# Side-chain preferences of a nanobody directed at a staphylococcal HEAT-like repeat protein

The target is a PBS lyase HEAT-like repeat protein from Staphylococcus, or possibly one domain of it: MEIKEVTQTPNPNTMKIVLQLSGDDFKPNTYSKVKDDQPDYINEILKIDGIASIFQAMNFISVDKKSDVVWDDLLPKVTDTLNEI

The starting binder is a nanobody (VHH): QVQLQESGGGLVQAGGSLRLSCTVSGRDSIPLGMGWFRQAAGKGREFVAAMNVFSGKTYHTDSVKGRFTISKDSAKNTMYLQMNSLKPEDTAVYYCAHAFRTRGLYREEYYNNWGQGTQVTVSS

Predicted complex (target, then binder):
């Protein structure tokens, strides 16, 4: 999966990741738990320790971390996961 | 919207040194990899050096190993390429680039944002 951009947001617990997604069928959703009826890339990110939730819209996701972890170790895990899918 | 700009190129005699800078403007983009590539006249663009932004681990192509050093200044949002012991074969347009990957940083296709390039000319 191609990442087009990673940007900071005003919330220090949230990163915005712009993706190259196919199709226009994506509806906004918030994901907080691994479930069988969710996109594989969503479940793979949620499995990473320190991730709280994901908001998905059109061509981006907003990834929320738990407040007691830092992005320095976590962000590469998220982006490496996306790049392998 | 993210813009990269190289500077510090120019004409230098063989054995000399130059320091290239790469500055970033635009949105609060968070690259995971930073790299330098070069393109000599009539040739393809080739990998020179790269850095994993988070670990600080660096990579250099064999022909520049020991002569070129990639570094960054996070406070100034600037990446550098220190080039020592320059040779005529180092003559090229040098490009900086950002990637949203930490692995395979020698691969040109993994870089999303590119600078305009700066000419380095090494005379014999």
């Amino acid at each position: 999966m191609e990442i087009k951009e990673v940007t900071q947001t005003p919330n220090p617990n949230t990163m915005k990741i712009v993706l190259q997604l196919s199709g226009d069928d994506f509806k906004p959703n918030t994901y907080s738990k691994v479930k069988d009826d969710q996109p594989d890339y969503i479940n793979e990110i949620l499995k990473i320790d320190g991730i709280a939730s994901i908001f998905q819209a059109m061509n981006f996701i907003s990834v929320d971390k738990k407040s007691d972890v830092v992005w320095d170790d976590l962000l590469p895990k998220v982006t490496d996961t996306l790049n392998e899918i | 919207q993210v813009q990269l700009q190289e500077s510090g190129g120019g004409l230098v005699q063989a054995g000399g040194s130059l320091r290239l800078s790469c500055t970033v403007s635009g949105r609060d983009s968070i690259p995971l990899g930073m790299g330098w590539f070069r393109q000599a006249a009539g040739k393809g663009r080739e990998f020179v050096a790269a850095m994993n932004v988070f670990s600080g681990k660096t990579y250099h192509t064999d022909s520049v190993k020991g002569r070129f050093t990639i570094s960054k200044d996070s406070a100034k949002n600037t990446m550098y390429l220190q080039m020592n012991s320059l040779k005529p074969e180092d003559t090229a347009v040098y490009y900086c680039a950002h990637a949203f990957r930490t692995r395979g940083l020698y691969r040109e296709e993994y870089y999303n944002n590119w600078g305009q390039g700066t000419q380095v000319t090494v005379s014999s």

The site spans a target strand, from Lys4 to Gln8, and a helical face bearing Leu75, Pro76, Thr79, Asp80 and Asn83. Of the nanobody's three binding loops, CDR1 pairs its backbone with the strand and reaches the helix, CDR2 rests near target Leu75, and CDR3 touches both surfaces. Residues are numbered sequentially along each chain, not by an antibody scheme.

Each variant introduces swaps into the parent, meaning the best binder so far. All structures and effects on binding are computed rather than measured, and may be mistaken.

## 1. Phe54→Leu/Arg101→Tyr

In the starting binder, Phe54 lies against target Asp72, Leu75 and Pro76, and Arg101 against target Asn83. With leucine and tyrosine in their places, computed binding goes down sharply. No reliable complex emerges. Leucine may cover the helix less fully than the ring does, but the two swaps cannot be judged separately.

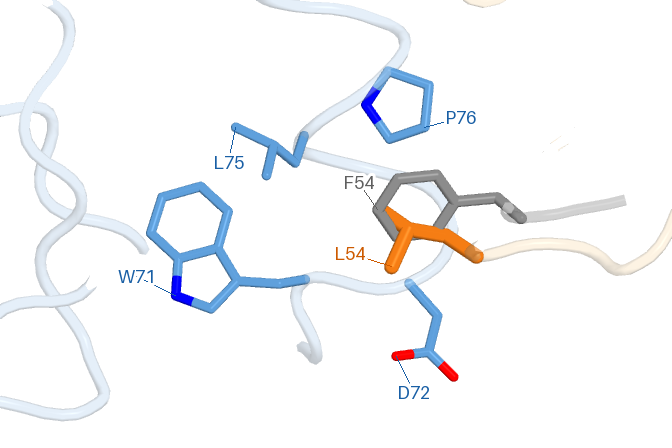
Phe54→Leu beside target Asp72, Leu75 and Pro76, with the old side chain gray, the new one orange and target residues blue. Each close-up shows one of several predicted models, with close polar atoms joined by dashes; the discussion ignores those that don't recur across predictions.

## 2. Asp28→Asn/Arg101→Gln

Neutral amides replace Asp28, which shares a backbone hydrogen bond with target Gln8, and Arg101, which leans on target Asn83. The variant scores below the parent. Asn28 preserves the Gln8 contacts, whereas Gln101 only grazes Asn83 and binder Phe100 loses its backbone hydrogen bond to that residue. This points tentatively to the shorter side chain at position 101.

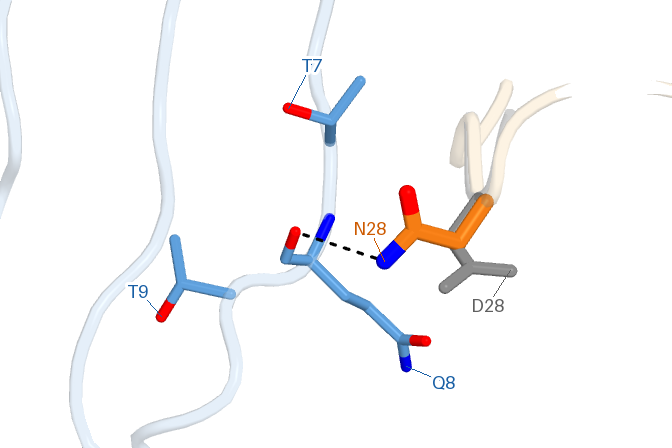
Asp28→Asn with target Thr7, Gln8 and Thr9.

## 3. Ser29→Arg/Asn112→Thr

Ser29, which skims target Glu5, Val6 and Thr7, becomes arginine, while Asn112, hydrogen-bonded to the backbone of target Ile3, becomes threonine. The pair is predicted to be severely damaging. The binder cannot be placed with confidence, so crowding of the strand by arginine remains a conjecture.

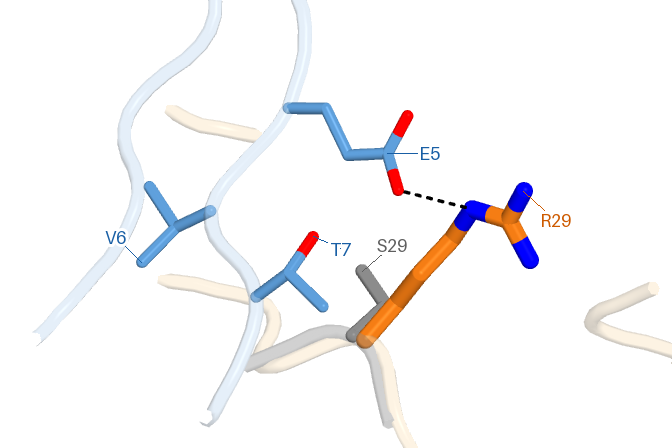
Ser29→Arg alongside target Glu5, Val6 and Thr7.

## 4. Asp28→Leu/Phe54→Trp

Leucine replaces Asp28 beside target Gln8, and tryptophan replaces Phe54 over target Asp72, Leu75 and Pro76. Predicted binding is reduced. The modelled arrangement is too uncertain to give contacts. The larger ring may fit the helix poorly, although the leucine could also be responsible.

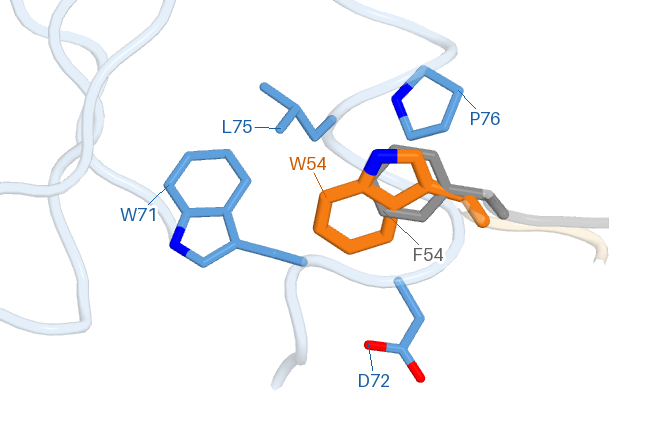
Phe54→Trp near target Trp71, Asp72, Leu75 and Pro76.

## 5. Thr102→Arg

Thr102 in CDR3, which hydrogen-bonds to target Asp80, is exchanged for arginine. Computed binding goes up, and this variant becomes the parent. Arg102 lies against target Pro76 and Asp80 and forms a salt bridge with the latter. Binder Arg103 gains its own bridge to Asp80, and binder Asn112 a hydrogen bond to target Glu2. Arginine probably suits this position because its long chain can cover the helix while its positive tip meets the carboxylate.

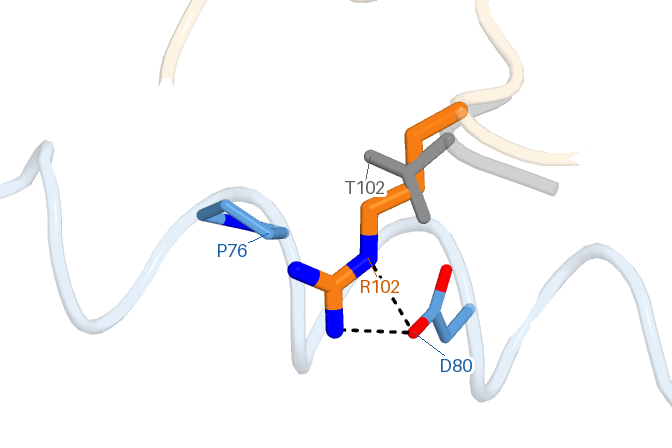
Thr102→Arg with target Pro76 and Asp80.

## 6. Arg102→Asn

Asparagine takes the place of Arg102, the residue now engaging target Pro76 and Asp80. The swap is computed to be unfavorable, so arginine stays. Asn102 hydrogen-bonds to target Thr79 and Asp80 but lacks the salt bridge and the proline contact. Binder Arg101 also leaves target Asn83, and binder Asn112 loses both its hydrogen bonds. Neutral hydrogen bonding here seems an incomplete substitute for charge and reach.

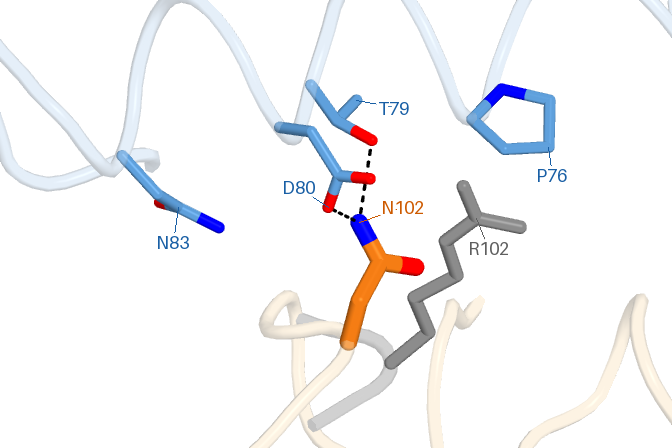
Arg102→Asn among target Pro76, Thr79, Asp80 and Asn83.

## 7. Ile30→Val/Phe100→Lys

Both swaps face the target strand. Binder Ile30 pairs its backbone with target Val6 and touches Val6, Gln8, Met15 and Leu75, while binder Phe100 covers target Ile3 through Val6. The variant scores far below the parent and has no dependable binding geometry. Trading an aromatic ring for a flexible cation near target Lys4 is the more drastic change and the likelier cause.

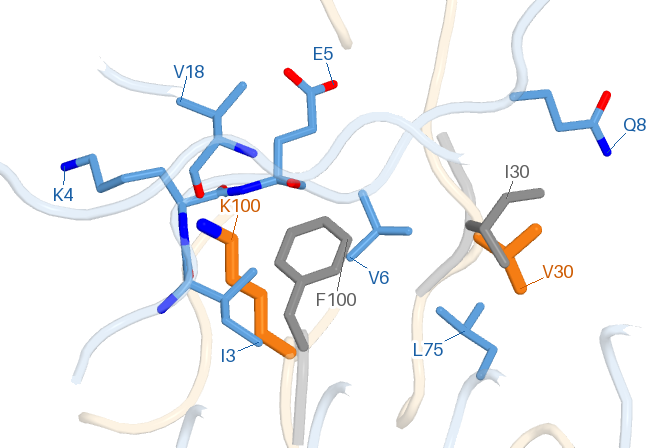
Ile30→Val/Phe100→Lys laid onto the parent's pose, with target Ile3 through Val6, Gln8, Val18 and Leu75.

## 8. Ile30→Leu/Phe100→Tyr

Ile30, between the target's strand and Leu75, becomes its isomer leucine, and Phe100, over target Ile3 through Val6, acquires a hydroxyl. Computed binding goes down. Tyr100 retains the ring's contacts. Leu30 keeps its backbone bond, but its side chain withdraws from target Val6 and Gln8. Elsewhere, binder Val2 meets target Glu5, and binder Asn112 loses its bond to target Glu2. Position 30 may prefer a β-branched residue, as strands often do, though the tyrosine cannot be excluded.

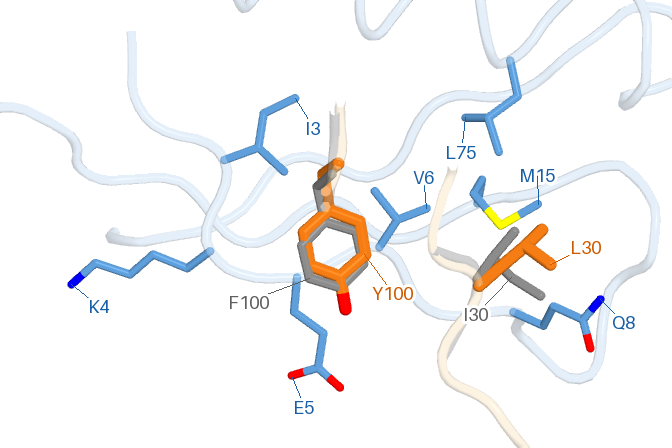
Ile30→Leu/Phe100→Tyr with target Ile3 through Val6, Gln8, Met15 and Leu75.

## 9. Phe54→Tyr

A hydroxyl is added to Phe54, the CDR2 ring resting on target Asp72, Leu75 and Pro76. This single swap is predicted to be damaging. Tyr54 still meets Asp72 and Pro76 but loses Leu75, suggesting that accommodating the polar group draws the ring off a useful hydrophobic contact.

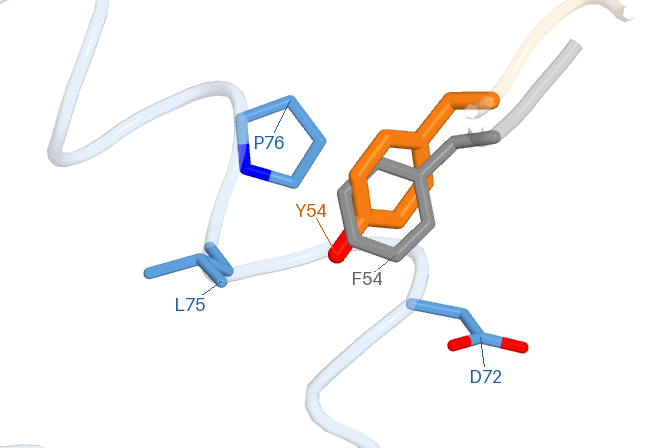
Phe54→Tyr beside target Asp72, Leu75 and Pro76.

## 10. Asp28→Gln

Glutamine replaces Asp28, whose link to the target is a backbone hydrogen bond with Gln8. Predicted binding is essentially unchanged, and the parent is retained. Gln28 keeps that bond and adds packing against Gln8. Binder Arg27 reaches target Thr7, while binder Ile30 loses target Met15. These changes may offset one another, and a main-chain bond can survive a change of side chain.

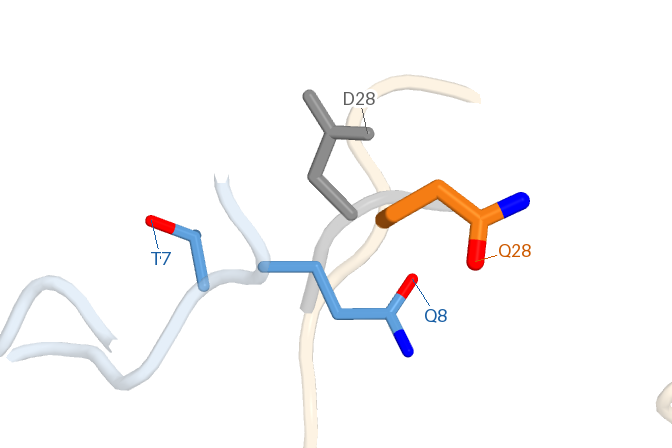
Asp28→Gln next to target Thr7 and Gln8.

## 11. Asp28→Asn/Ile30→Val

Asp28 and Ile30, backbone partners of target Gln8 and Val6, lose a charge and a carbon atom, respectively. Predicted binding is improved, and both swaps pass into the new parent. The two backbone bonds persist, and Asn28 settles against Gln8. Val30 touches target Val6, Thr7, Gln8 and Leu75, gaining Thr7 and giving up Met15. A smaller residue that is still β-branched may sit more closely along the strand, but neither swap is isolated. Their benefit together suggests that their earlier companions, Gln101 and Lys100, drove the losses in variants 2 and 7.

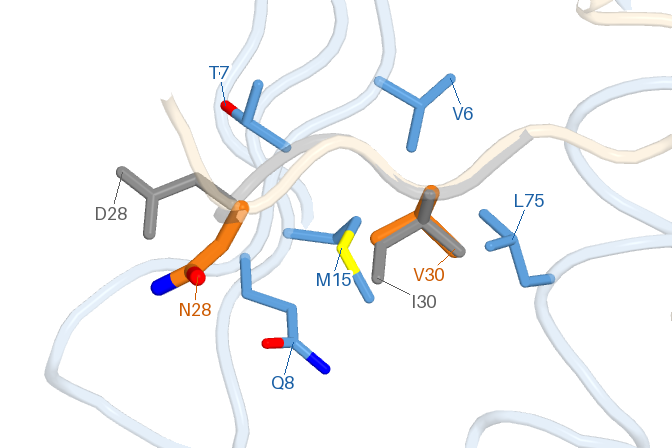
Asp28→Asn/Ile30→Val with target Val6, Thr7, Gln8, Met15 and Leu75.

## 12. Asn28→Glu/Phe100→Gly

Asn28, against target Gln8, becomes acidic, and Phe100 loses the side chain that covers target Ile3 through Val6. The combination is computed to be strongly unfavorable. Glu28 keeps only the backbone bond, and Gly100 scarcely reaches target Ile3 and Asn83. Binder Val30, Leu32 and Phe54 also lose target Thr7, Pro76 and Asp72, respectively. Removing the ring plausibly loosens the whole interface, with a possible contribution from the glutamate.

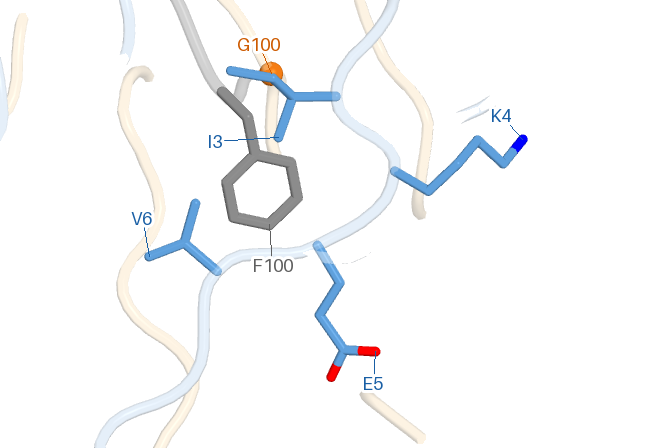
Phe100→Gly over target Ile3, Lys4, Glu5 and Val6.

## 13. Val30→Ile/Arg102→Val

Val30, touching the target's strand and Leu75, reverts to isoleucine, and valine replaces Arg102, the salt-bridge partner of target Asp80. Computed binding goes down steeply. Val102 contacts only target Pro76. Ile30 keeps its backbone bond but no longer rests on target Val6 or Leu75, although binder Phe100 recovers a backbone bond to target Asn83 that the parent lacks. Since earlier parents carry Ile30, the missing salt bridge is the more probable main cause.

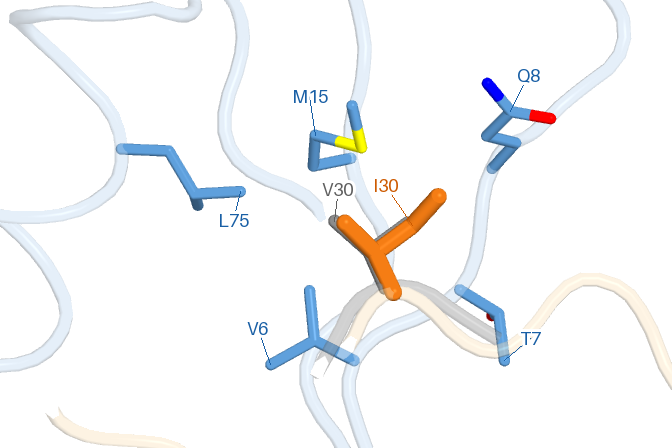
Val30→Ile among target Val6, Thr7, Gln8, Met15 and Leu75.

## 14. Ser29→Lys/Leu32→Ala

Lysine replaces Ser29, at the fringe of target Glu5 through Thr7, and alanine replaces Leu32, which sits on target Pro76 and Thr79. The result scores far below the parent, and no trustworthy complex is obtained. Either lost hydrophobic coverage of the helix or added bulk beside the strand could account for this.

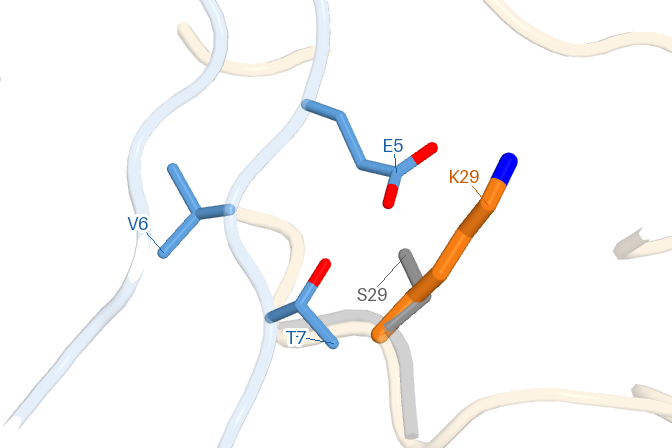
Ser29→Lys alongside target Glu5, Val6 and Thr7.

## 15. Leu32→Ile/Asn112→Gln

Leu32, on target Pro76 and Thr79, becomes isoleucine, and Asn112, now only brushing target Glu2, Ile3 and Lys4, is lengthened to glutamine. The pair is predicted to be advantageous and is carried forward. Ile32 contacts target Leu75 and Thr79, and Gln112 rests on Ile3. Binder Ser29 gains a hydrogen bond to target Glu5, and binder Phe100 a backbone bond to target Asn83. Altered branching and longer reach may tighten the fit on both surfaces, though their separate contributions are unknown.

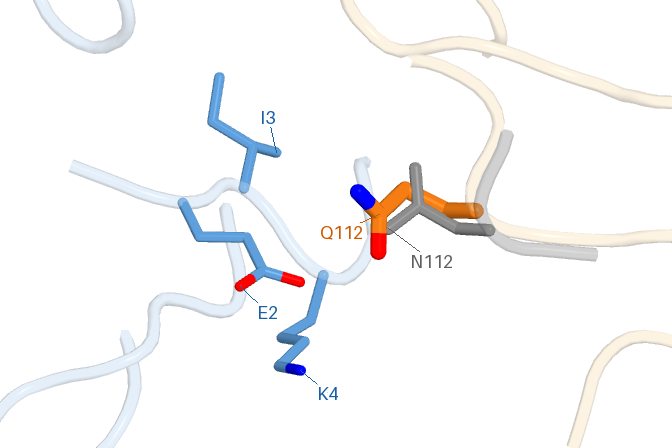
Asn112→Gln near target Glu2, Ile3 and Lys4.

## 16. Phe100→Ile

Isoleucine replaces Phe100, which spans target Ile3 through Val6 and bonds through its backbone to target Asn83. Predicted binding is greatly reduced, and the parent stands. The variant adopts no well-defined position on the target. Because the swap is made alone, it suggests that hydrophobicity is insufficient here and that the strand needs a broad, flat ring.

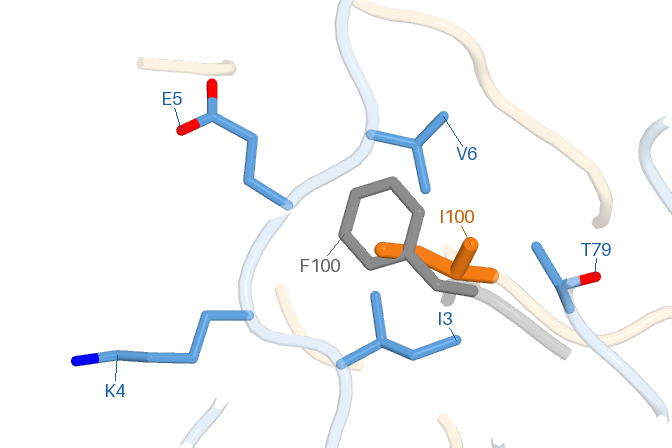
Phe100→Ile with target Ile3 through Val6 and Thr79.

## The resulting design

The best design overall is variant 15: QVQLQESGGGLVQAGGSLRLSCTVSGRNSVPIGMGWFRQAAGKGREFVAAMNVFSGKTYHTDSVKGRFTISKDSAKNTMYLQMNSLKPEDTAVYYCAHAFRRRGLYREEYYQNWGQGTQVTVSS

It carries Asp28→Asn/Ile30→Val/Leu32→Ile/Thr102→Arg/Asn112→Gln, scores far above the starting nanobody, and has a confidently predicted interface.

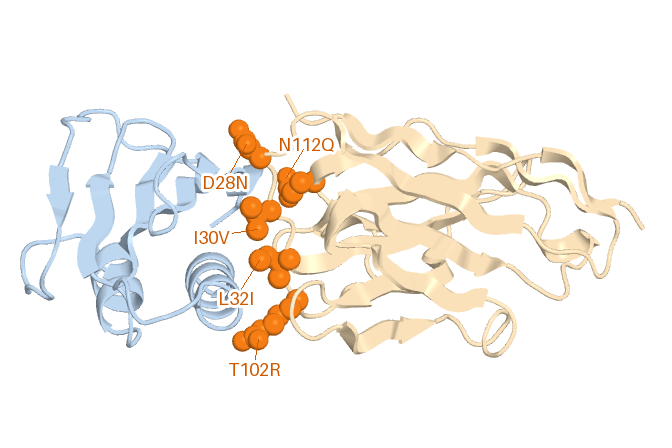
The final complex, with the target pale blue, the binder pale orange and side chains that differ from the start as orange spheres.

## What the target asks of a binder

Along the strand, the predictions favor backbone pairing of binder positions 28 and 30 with target Gln8 and Val6. Position 28 accepts aspartate, asparagine or glutamine, and the best combination tried is Asn28 with the small, β-branched Val30. Phe100 appears central, laying its ring across target Ile3 through Val6. Around it, binder Gln112 contacts target Ile3, and binder Ser29 and Asn113 hydrogen-bond to target Glu5.

On the helix, the predictions favor hydrophobic side chains near target Leu75, supplied by Ile32 and Phe54, followed by a run of arginines. Binder Arg101 rests on target Asn83, Arg102 pairs with target Asp80, and Arg103 bridges target Asp80 and Glu84.

Single swaps argue against isoleucine at position 100, tyrosine at 54, and short neutral residues at 102. With less certainty, paired swaps also disfavor long cations at 29, leucine at 30, alanine at 32, and the other replacements tried for Phe54, Phe100 and Arg101. Computed binding is best when close backbone pairing and an aromatic ring hold the strand, while nonpolar packing and positive charge complement the helix.